# Shaping a minibinder for a periplasmic heavy metal sensor

Target, a periplasmic heavy metal sensor from Pseudomonadota: MHAGMEHFYRIADRLDLTDSQEQQLDAIIDNARIKMREGDHFRAVMRALVTDLNPDDSDYEVKLHDPAERAAAAATEKTLFIGKVKKDVYALLTAEQQKELEKRMAGRMGKMNCKNK

Starting binder, 92 residues: SIRELMREEHKELNRYANDEEKEELKEQFEELEEILDEVLELFEKHPVAFGGDDGDDDGGSVSAAIFHFFTNNLLFFINFEKFLIFLRQLRR

In silico complex, binder last:
């Protein structure tokens, strides 16, 4: 029993994960956060655009090319990484759990981005 | 406004986040707001260099490209955190 309801999550939403599956899922999630933070070039590109490049320089538009290419590469890497996380999660689940996850993912991702009341 | 969107999404993520996730989200959103402030200050100081077409997609404007890059990364960050919090909610 969860005193205090700190997780706000209702038990009815579980996939009936075993303790082993829960431990593996926690590890995947924690590792994903670490990897995303380590690989995030967003701050470096924004610094180049905002503070390091001077629009008054005659070669400013030429110098924009490198941060633009880095931004495009970073977007690709982030997308592939999300795909890998999804693959790792699916690998620990049974086929029935995978089908339930797909169902909940379609419904719950929309609910967490609930716009406008 | 982008700042209002950031604050609304931060509140929504906090509804599902645990204590450790809330502290991380706070740091990340604070950094994103600082970056947004710097971007807006740059546009104010250099209105000619960054185009005068605020918010318009004119295909070649430097200000539109910078704003698009910030917005795309903001949306990616929000959706990534929603995904990880959703996965953590499956634990029980």

The site is mostly helical. It combines nonpolar target residues, including M36, F42, M46 and I82, with charged ones such as R33, R37, R43 and K78. The binder initially meets it mainly through helices 2 and 3.

Every structure and binding effect here is computed, and none is measured. Each step changes binder residues in the baseline, the leading design at that point.

## Step 1

After F80->M, E81->M and Q89->L, how well does this binder bind?

Prediction: Probably better than before. In helix 3, M80 trades target A32 and I82 for F81 and V85, keeping M36. M81 gives up a salt bridge to target R33 to touch M36, while L89 stays against target Y9. Flexible nonpolar chains plausibly suit this greasy surface. All three changes carry forward.

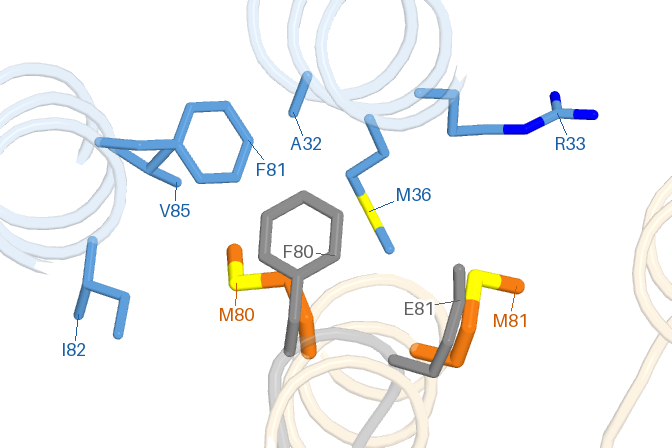
F80->M and E81->M near target R33, M36, F81 and V85, with old side chains gray, new ones orange and target residues blue. The close-ups each come from a single predicted structure, whose polar contacts are dashed; the text follows the consensus of the predictions, so the two can differ.

## Step 2

Which way does affinity move with R15->Q, F70->M and N73->F?

Prediction: Downward. M70 keeps target M46 but leaves F42. Phenylalanine at 73 cannot accept the hydrogen bond from target K78, a possible cause. Q15 loses only a faint contact.

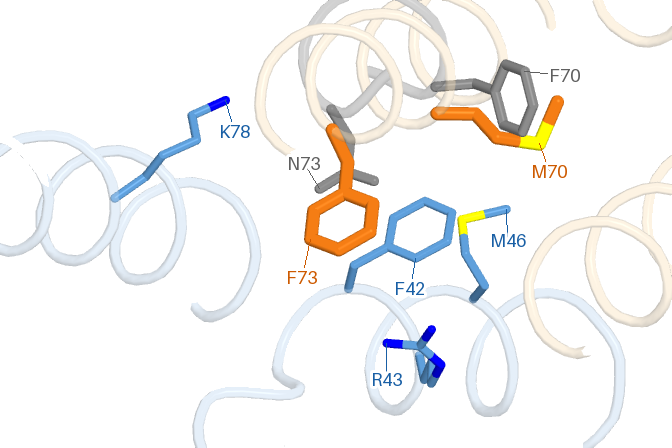
N73->F and F70->M beside target F42, M46 and K78.

## Step 3

Is the variant with I35->L, E38->N, L42->Q and R88->Y a gain, a loss or neutral?

Prediction: A large loss, with no reliable placement on the target. In the baseline, helix 2 rests I35 on target F42 and M46, and L42 on V50. Disturbing that nonpolar seam may be costly, but no change is tested alone.

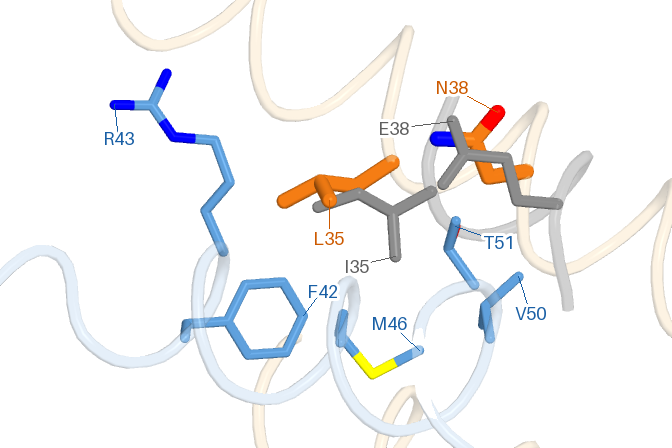
I35->L and E38->N near target F42, M46, V50 and T51.

## Step 4

Could you say whether E27->I, F76->A and L89->V lose or gain affinity?

Prediction: They lose affinity. Alanine at 76 still meets target K78 but no longer reaches F81 or I82. V89 loses target Y9, and I27 a weak touch on R37. The shorter chains probably leave nonpolar surface uncovered.

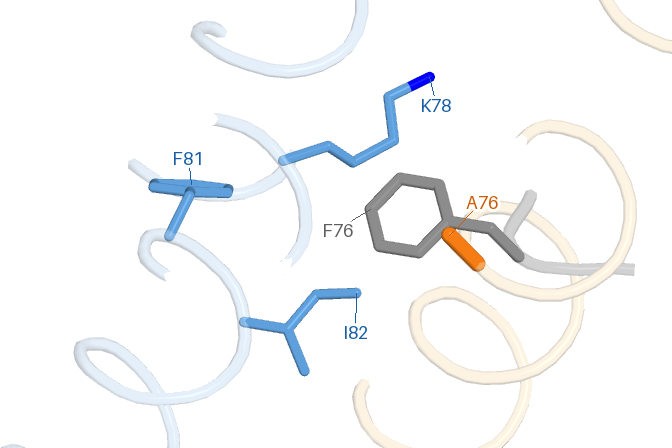
F76->A beside target K78, F81 and I82.

## Step 5

Does the variant with F69->Y and F76->W bind less well than the baseline?

Prediction: No, it binds better. Y69 keeps the same target neighbours, while the larger ring of W76 adds target M36 to K78, F81 and I82. That favors tryptophan as the explanation, without isolating it. Both changes join the baseline.

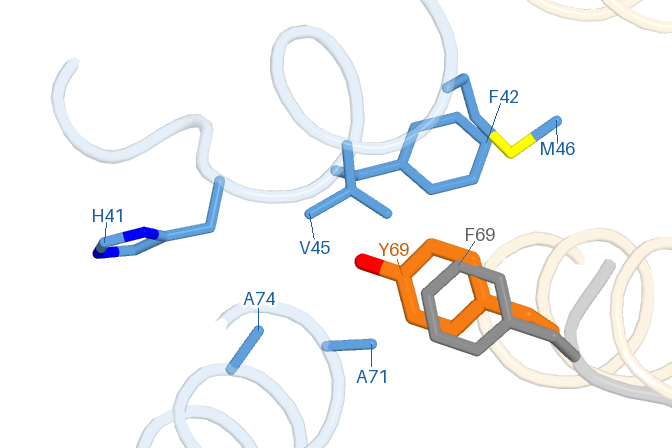
F69->Y among target F42, V45, M46 and A71.

## Step 6

How well does the binder bind after L13->M and E20->D?

Prediction: Probably about as well as before. Position 13 stays clear of the target. The shorter D20 loses its salt bridge to target R33 but retains a backbone hydrogen bond, so that bridge seems dispensable here. The baseline stands.

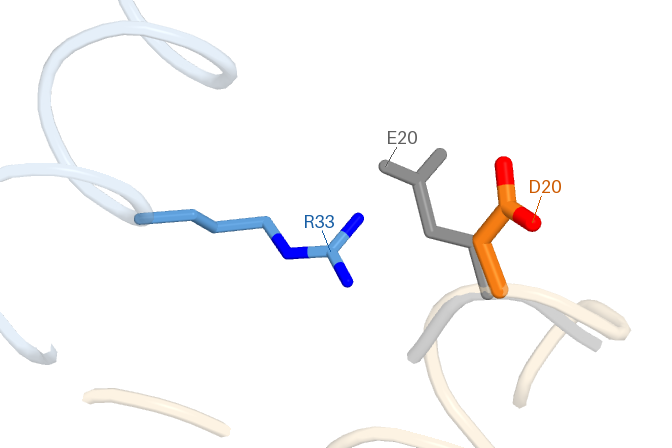
E20->D beside target R33.

## Step 7

Where does affinity go with G60->A, N73->H, F77->Q and R92->K?

Prediction: Sharply downward. H73 preserves the hydrogen bond to target K78, and loop residue 60 remains uninvolved. K92 shifts a backbone hydrogen bond from target E22 to R14. Q77 sets a polar amide against target M36, perhaps unfavorably, though the contacts hardly explain so large a drop.

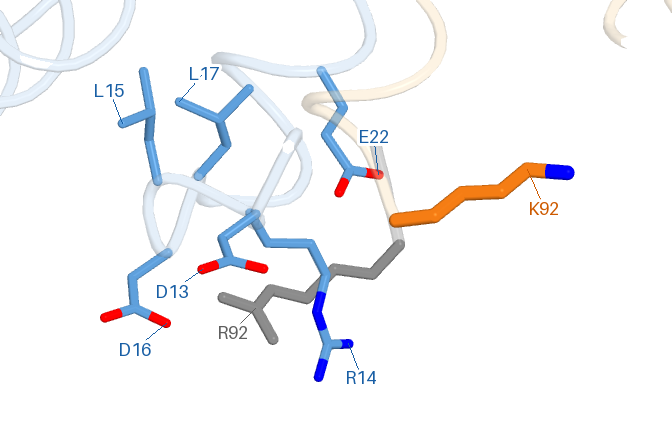
R92->K near target R14 and E22.

## Step 8

Do E21->G, E31->L, L42->T and L87->T amount to a gain, a loss or neither?

Prediction: A loss, and the binder docks differently. L31 cannot form the salt bridge to target R43, and the small, polar T87 leaves target I29 and V89 for A12. With the whole interface rearranged, individual effects are obscure.

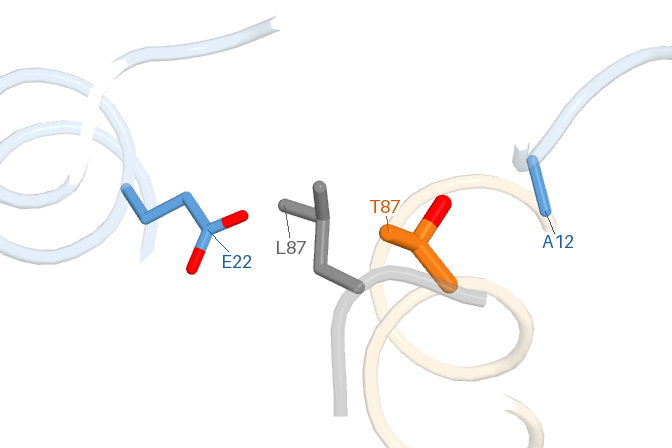
L87->T near target A12 and E22, with the old binder laid onto the new pose.

## Step 9

Would you expect E12->W, K82->P and L89->I to lose or gain affinity?

Prediction: They lose heavily, and the modelled complex is uncertain. E12 has no lasting contact in the baseline, while K82 touches target M112 and L89 target Y9. Proline lacks a backbone NH and may disrupt helix 3.

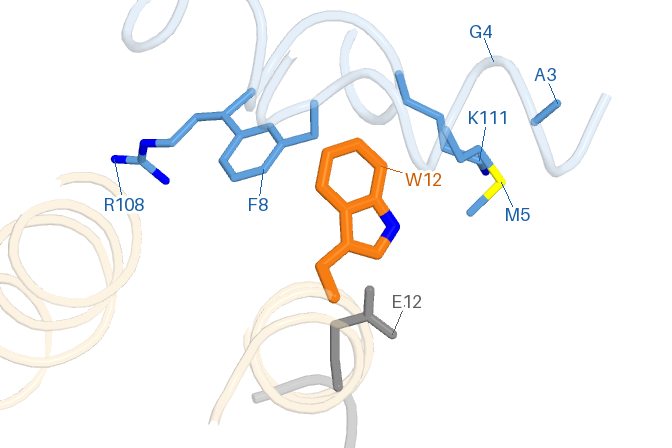
E12->W near target M5, F8 and R108.

## Step 10

Is binding weaker with H10->L, D57->S and N73->H?

Prediction: No, it is stronger. Positions 10 and 57 stay off the target. H73 keeps target F42 and the hydrogen bond to K78, and now also lies against that lysine. A polar ring can do both jobs, which suggests that step 7 suffers from its other changes. All three are kept.

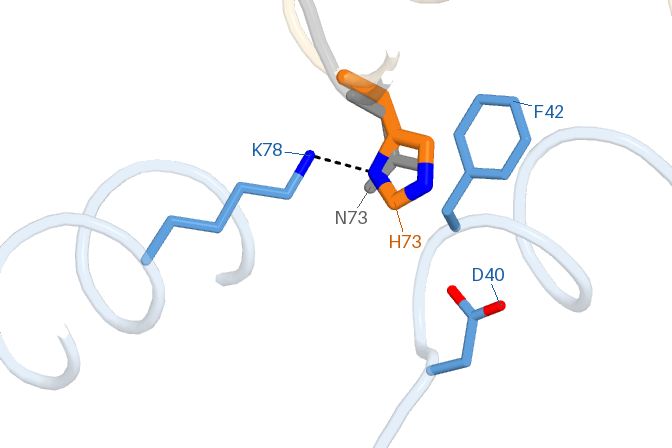
N73->H beside target F42 and K78.

## Step 11

After E12->S, E21->R and L84->I, how does the binder fare?

Prediction: Probably far less well, with no dependable binding arrangement. R21 would bring positive charge near target R33. Isoleucine branches close to the backbone and may fit poorly where L84 meets target A32. Both explanations are tentative.

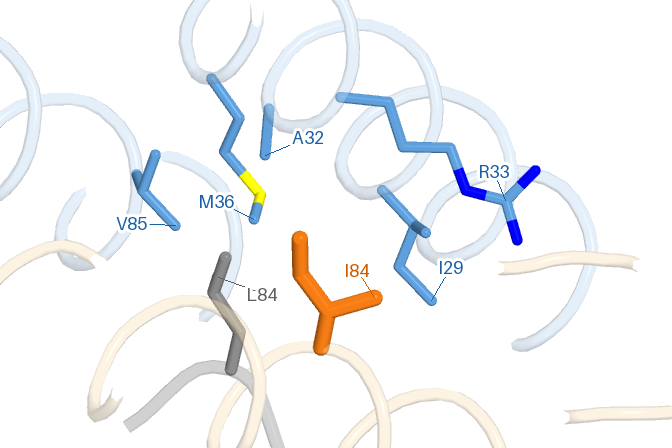
L84->I near target I29, A32 and R33.

## Step 12

Which direction does affinity take with E24->L, Q28->M, Y69->F and K82->Q?

Prediction: Upward. In helix 2, L24 exchanges a salt bridge to target R37 for contact with both R33 and R37, and M28 also settles against R37. Arginine's carbon stem can offer a nonpolar resting place. The restored F69 adds target A74, and Q82 leaves target M112 for a backbone hydrogen bond with Y9. All four carry forward, sharing the credit.

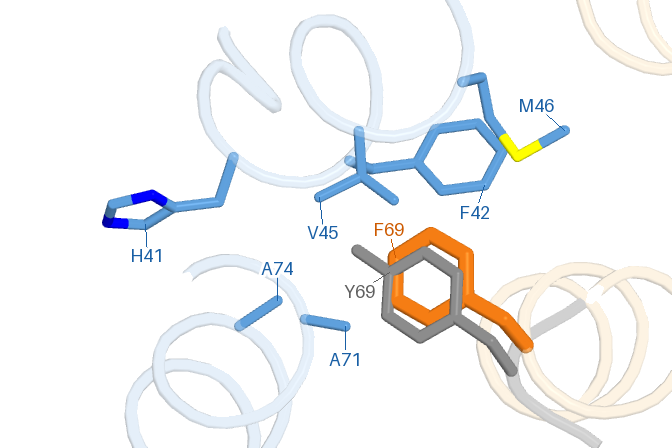
Y69->F among target F42, V45, M46, A71 and A74.

## Step 13

Gain, loss or neutral: how would you label E21->N, H46->R, Q82->H and L87->M?

Prediction: A severe loss, leaving the binder's position unresolved. The changes put at risk E21's salt bridge to target R33, hydrogen bonds from H46 and Q82 to target D56 and Y9, and L87's fit against target I29 and V89. Which matters most is unclear.

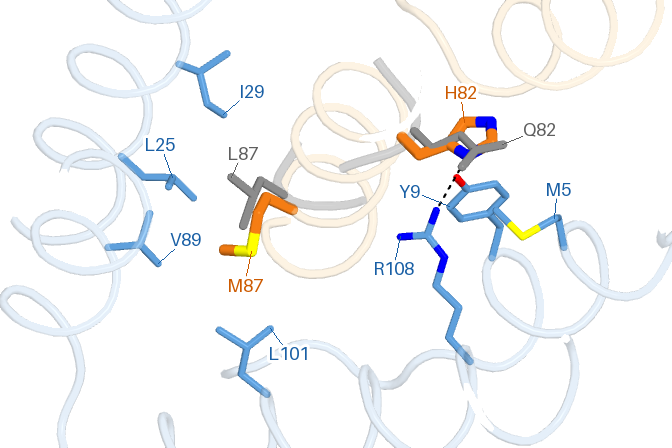
L87->M and Q82->H near target Y9, I29 and V89.

## Step 14

Can you tell whether E31->N and L90->Y lose or gain affinity?

Prediction: They lose affinity. Neutral N31 only grazes target R43, forfeiting the salt bridge, as leucine does in step 8. Y90 adds target A12 and R104 to L15 and L101, so a wider reach does not ensure a better design.

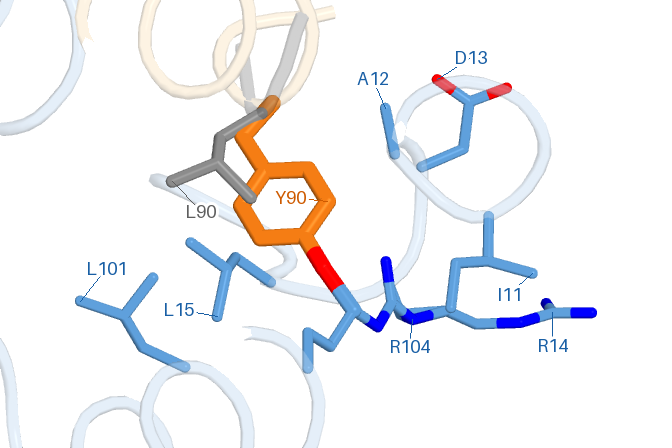
L90->Y among target A12, L15, L101 and R104.

## Step 15

Does the variant with Y16->D, V39->L and W76->F bind less well?

Prediction: Yes, much less well, and its position shifts. D16 takes helix 1 out of contact with target M5 and Y9 at this spot. F76 lacks tryptophan's ring NH and loses the hydrogen bond to target K78's backbone. L39 gains firmer contact with target M46 and V50, evidently without compensating.

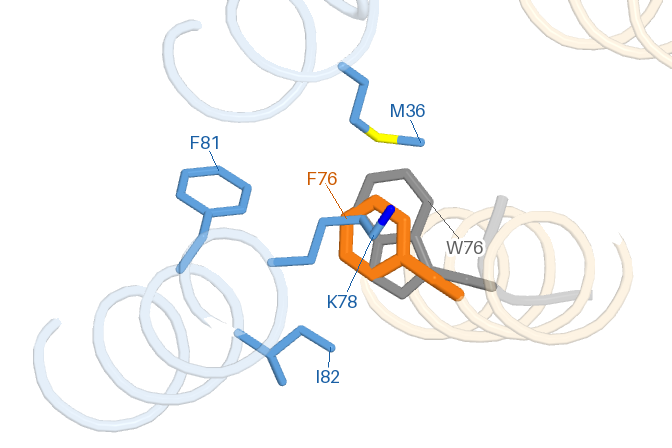
W76->F beside target K78, F81 and I82.

## Step 16

How well does it bind after Y16->D, E27->A, A49->Y and M80->K?

Prediction: Probably much less well, in another orientation. K80 abandons nonpolar target M36, F81 and I82 to pair with D40, suggesting that charge suits that patch poorly. Y16's contacts and E27's salt bridge to target R37 also go, although Y49 adds contacts at target P55 and Y60.

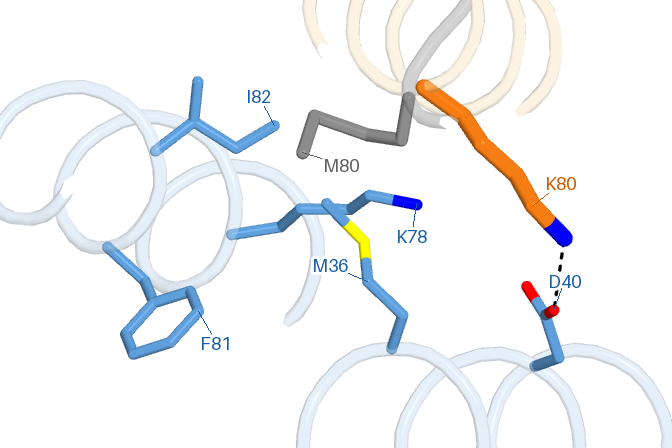
M80->K near target M36, D40, F81 and I82.

## Step 17

Which way do Y16->K, F69->Q and L90->I move affinity?

Prediction: Steeply downward. K16 leaves target M5 and Y9 and approaches the like-charged R108. Polar Q69 only brushes the nonpolar pocket that phenylalanine fills, and I90 loses target L101. Each could contribute.

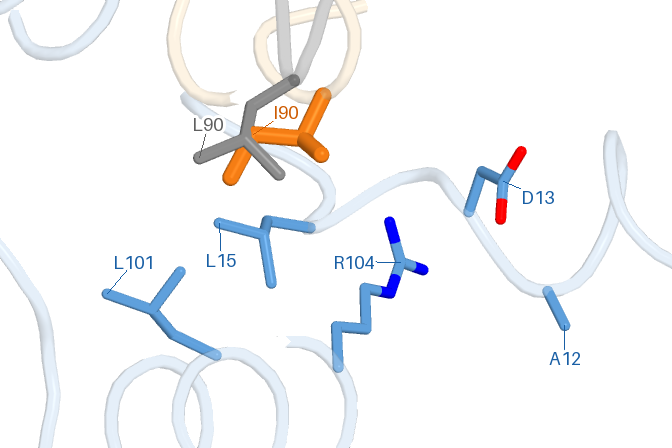
L90->I beside target L15 and L101.

## What this target wants

The best design comes from step 12 and retains changes from steps 1, 5 and 10. It is predicted to bind far better than the start, with a confidently modelled interface.

Final binder: SIRELMREELKELNRYANDEEKELLKEMFEELEEILDEVLELFEKHPVAFGGDDGDSDGGSVSAAIFHFFTNHLLWFINMMQFLIFLRLLRR

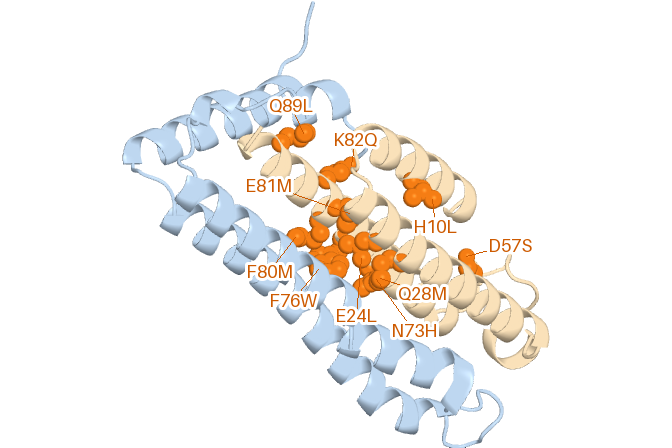
The final complex, with the target pale blue, the binder pale orange and side chains that differ from the start as orange spheres.

Because changes come in groups, each preference is an inference. The predictions favor a largely nonpolar helix 3: an aromatic ring at 69 near target F42 and M46, tryptophan at 76 against target K78 and F81, methionines at 80 and 81 by target M36, and leucines at 87, 89 and 90. Position 73 appears to want a hydrogen-bonding partner for target K78, such as histidine.

Elsewhere, they favor Y16 against target M5 and Y9, I35 against target F42 and M46, nonpolar chains at 24 and 28 along target R37, and glutamates at 21 and 31 facing target R33 and R43. They argue against shrinking the nonpolar anchors, putting charge at 16 or 80, placing positive residues near the target's arginines, and introducing proline into helix 3.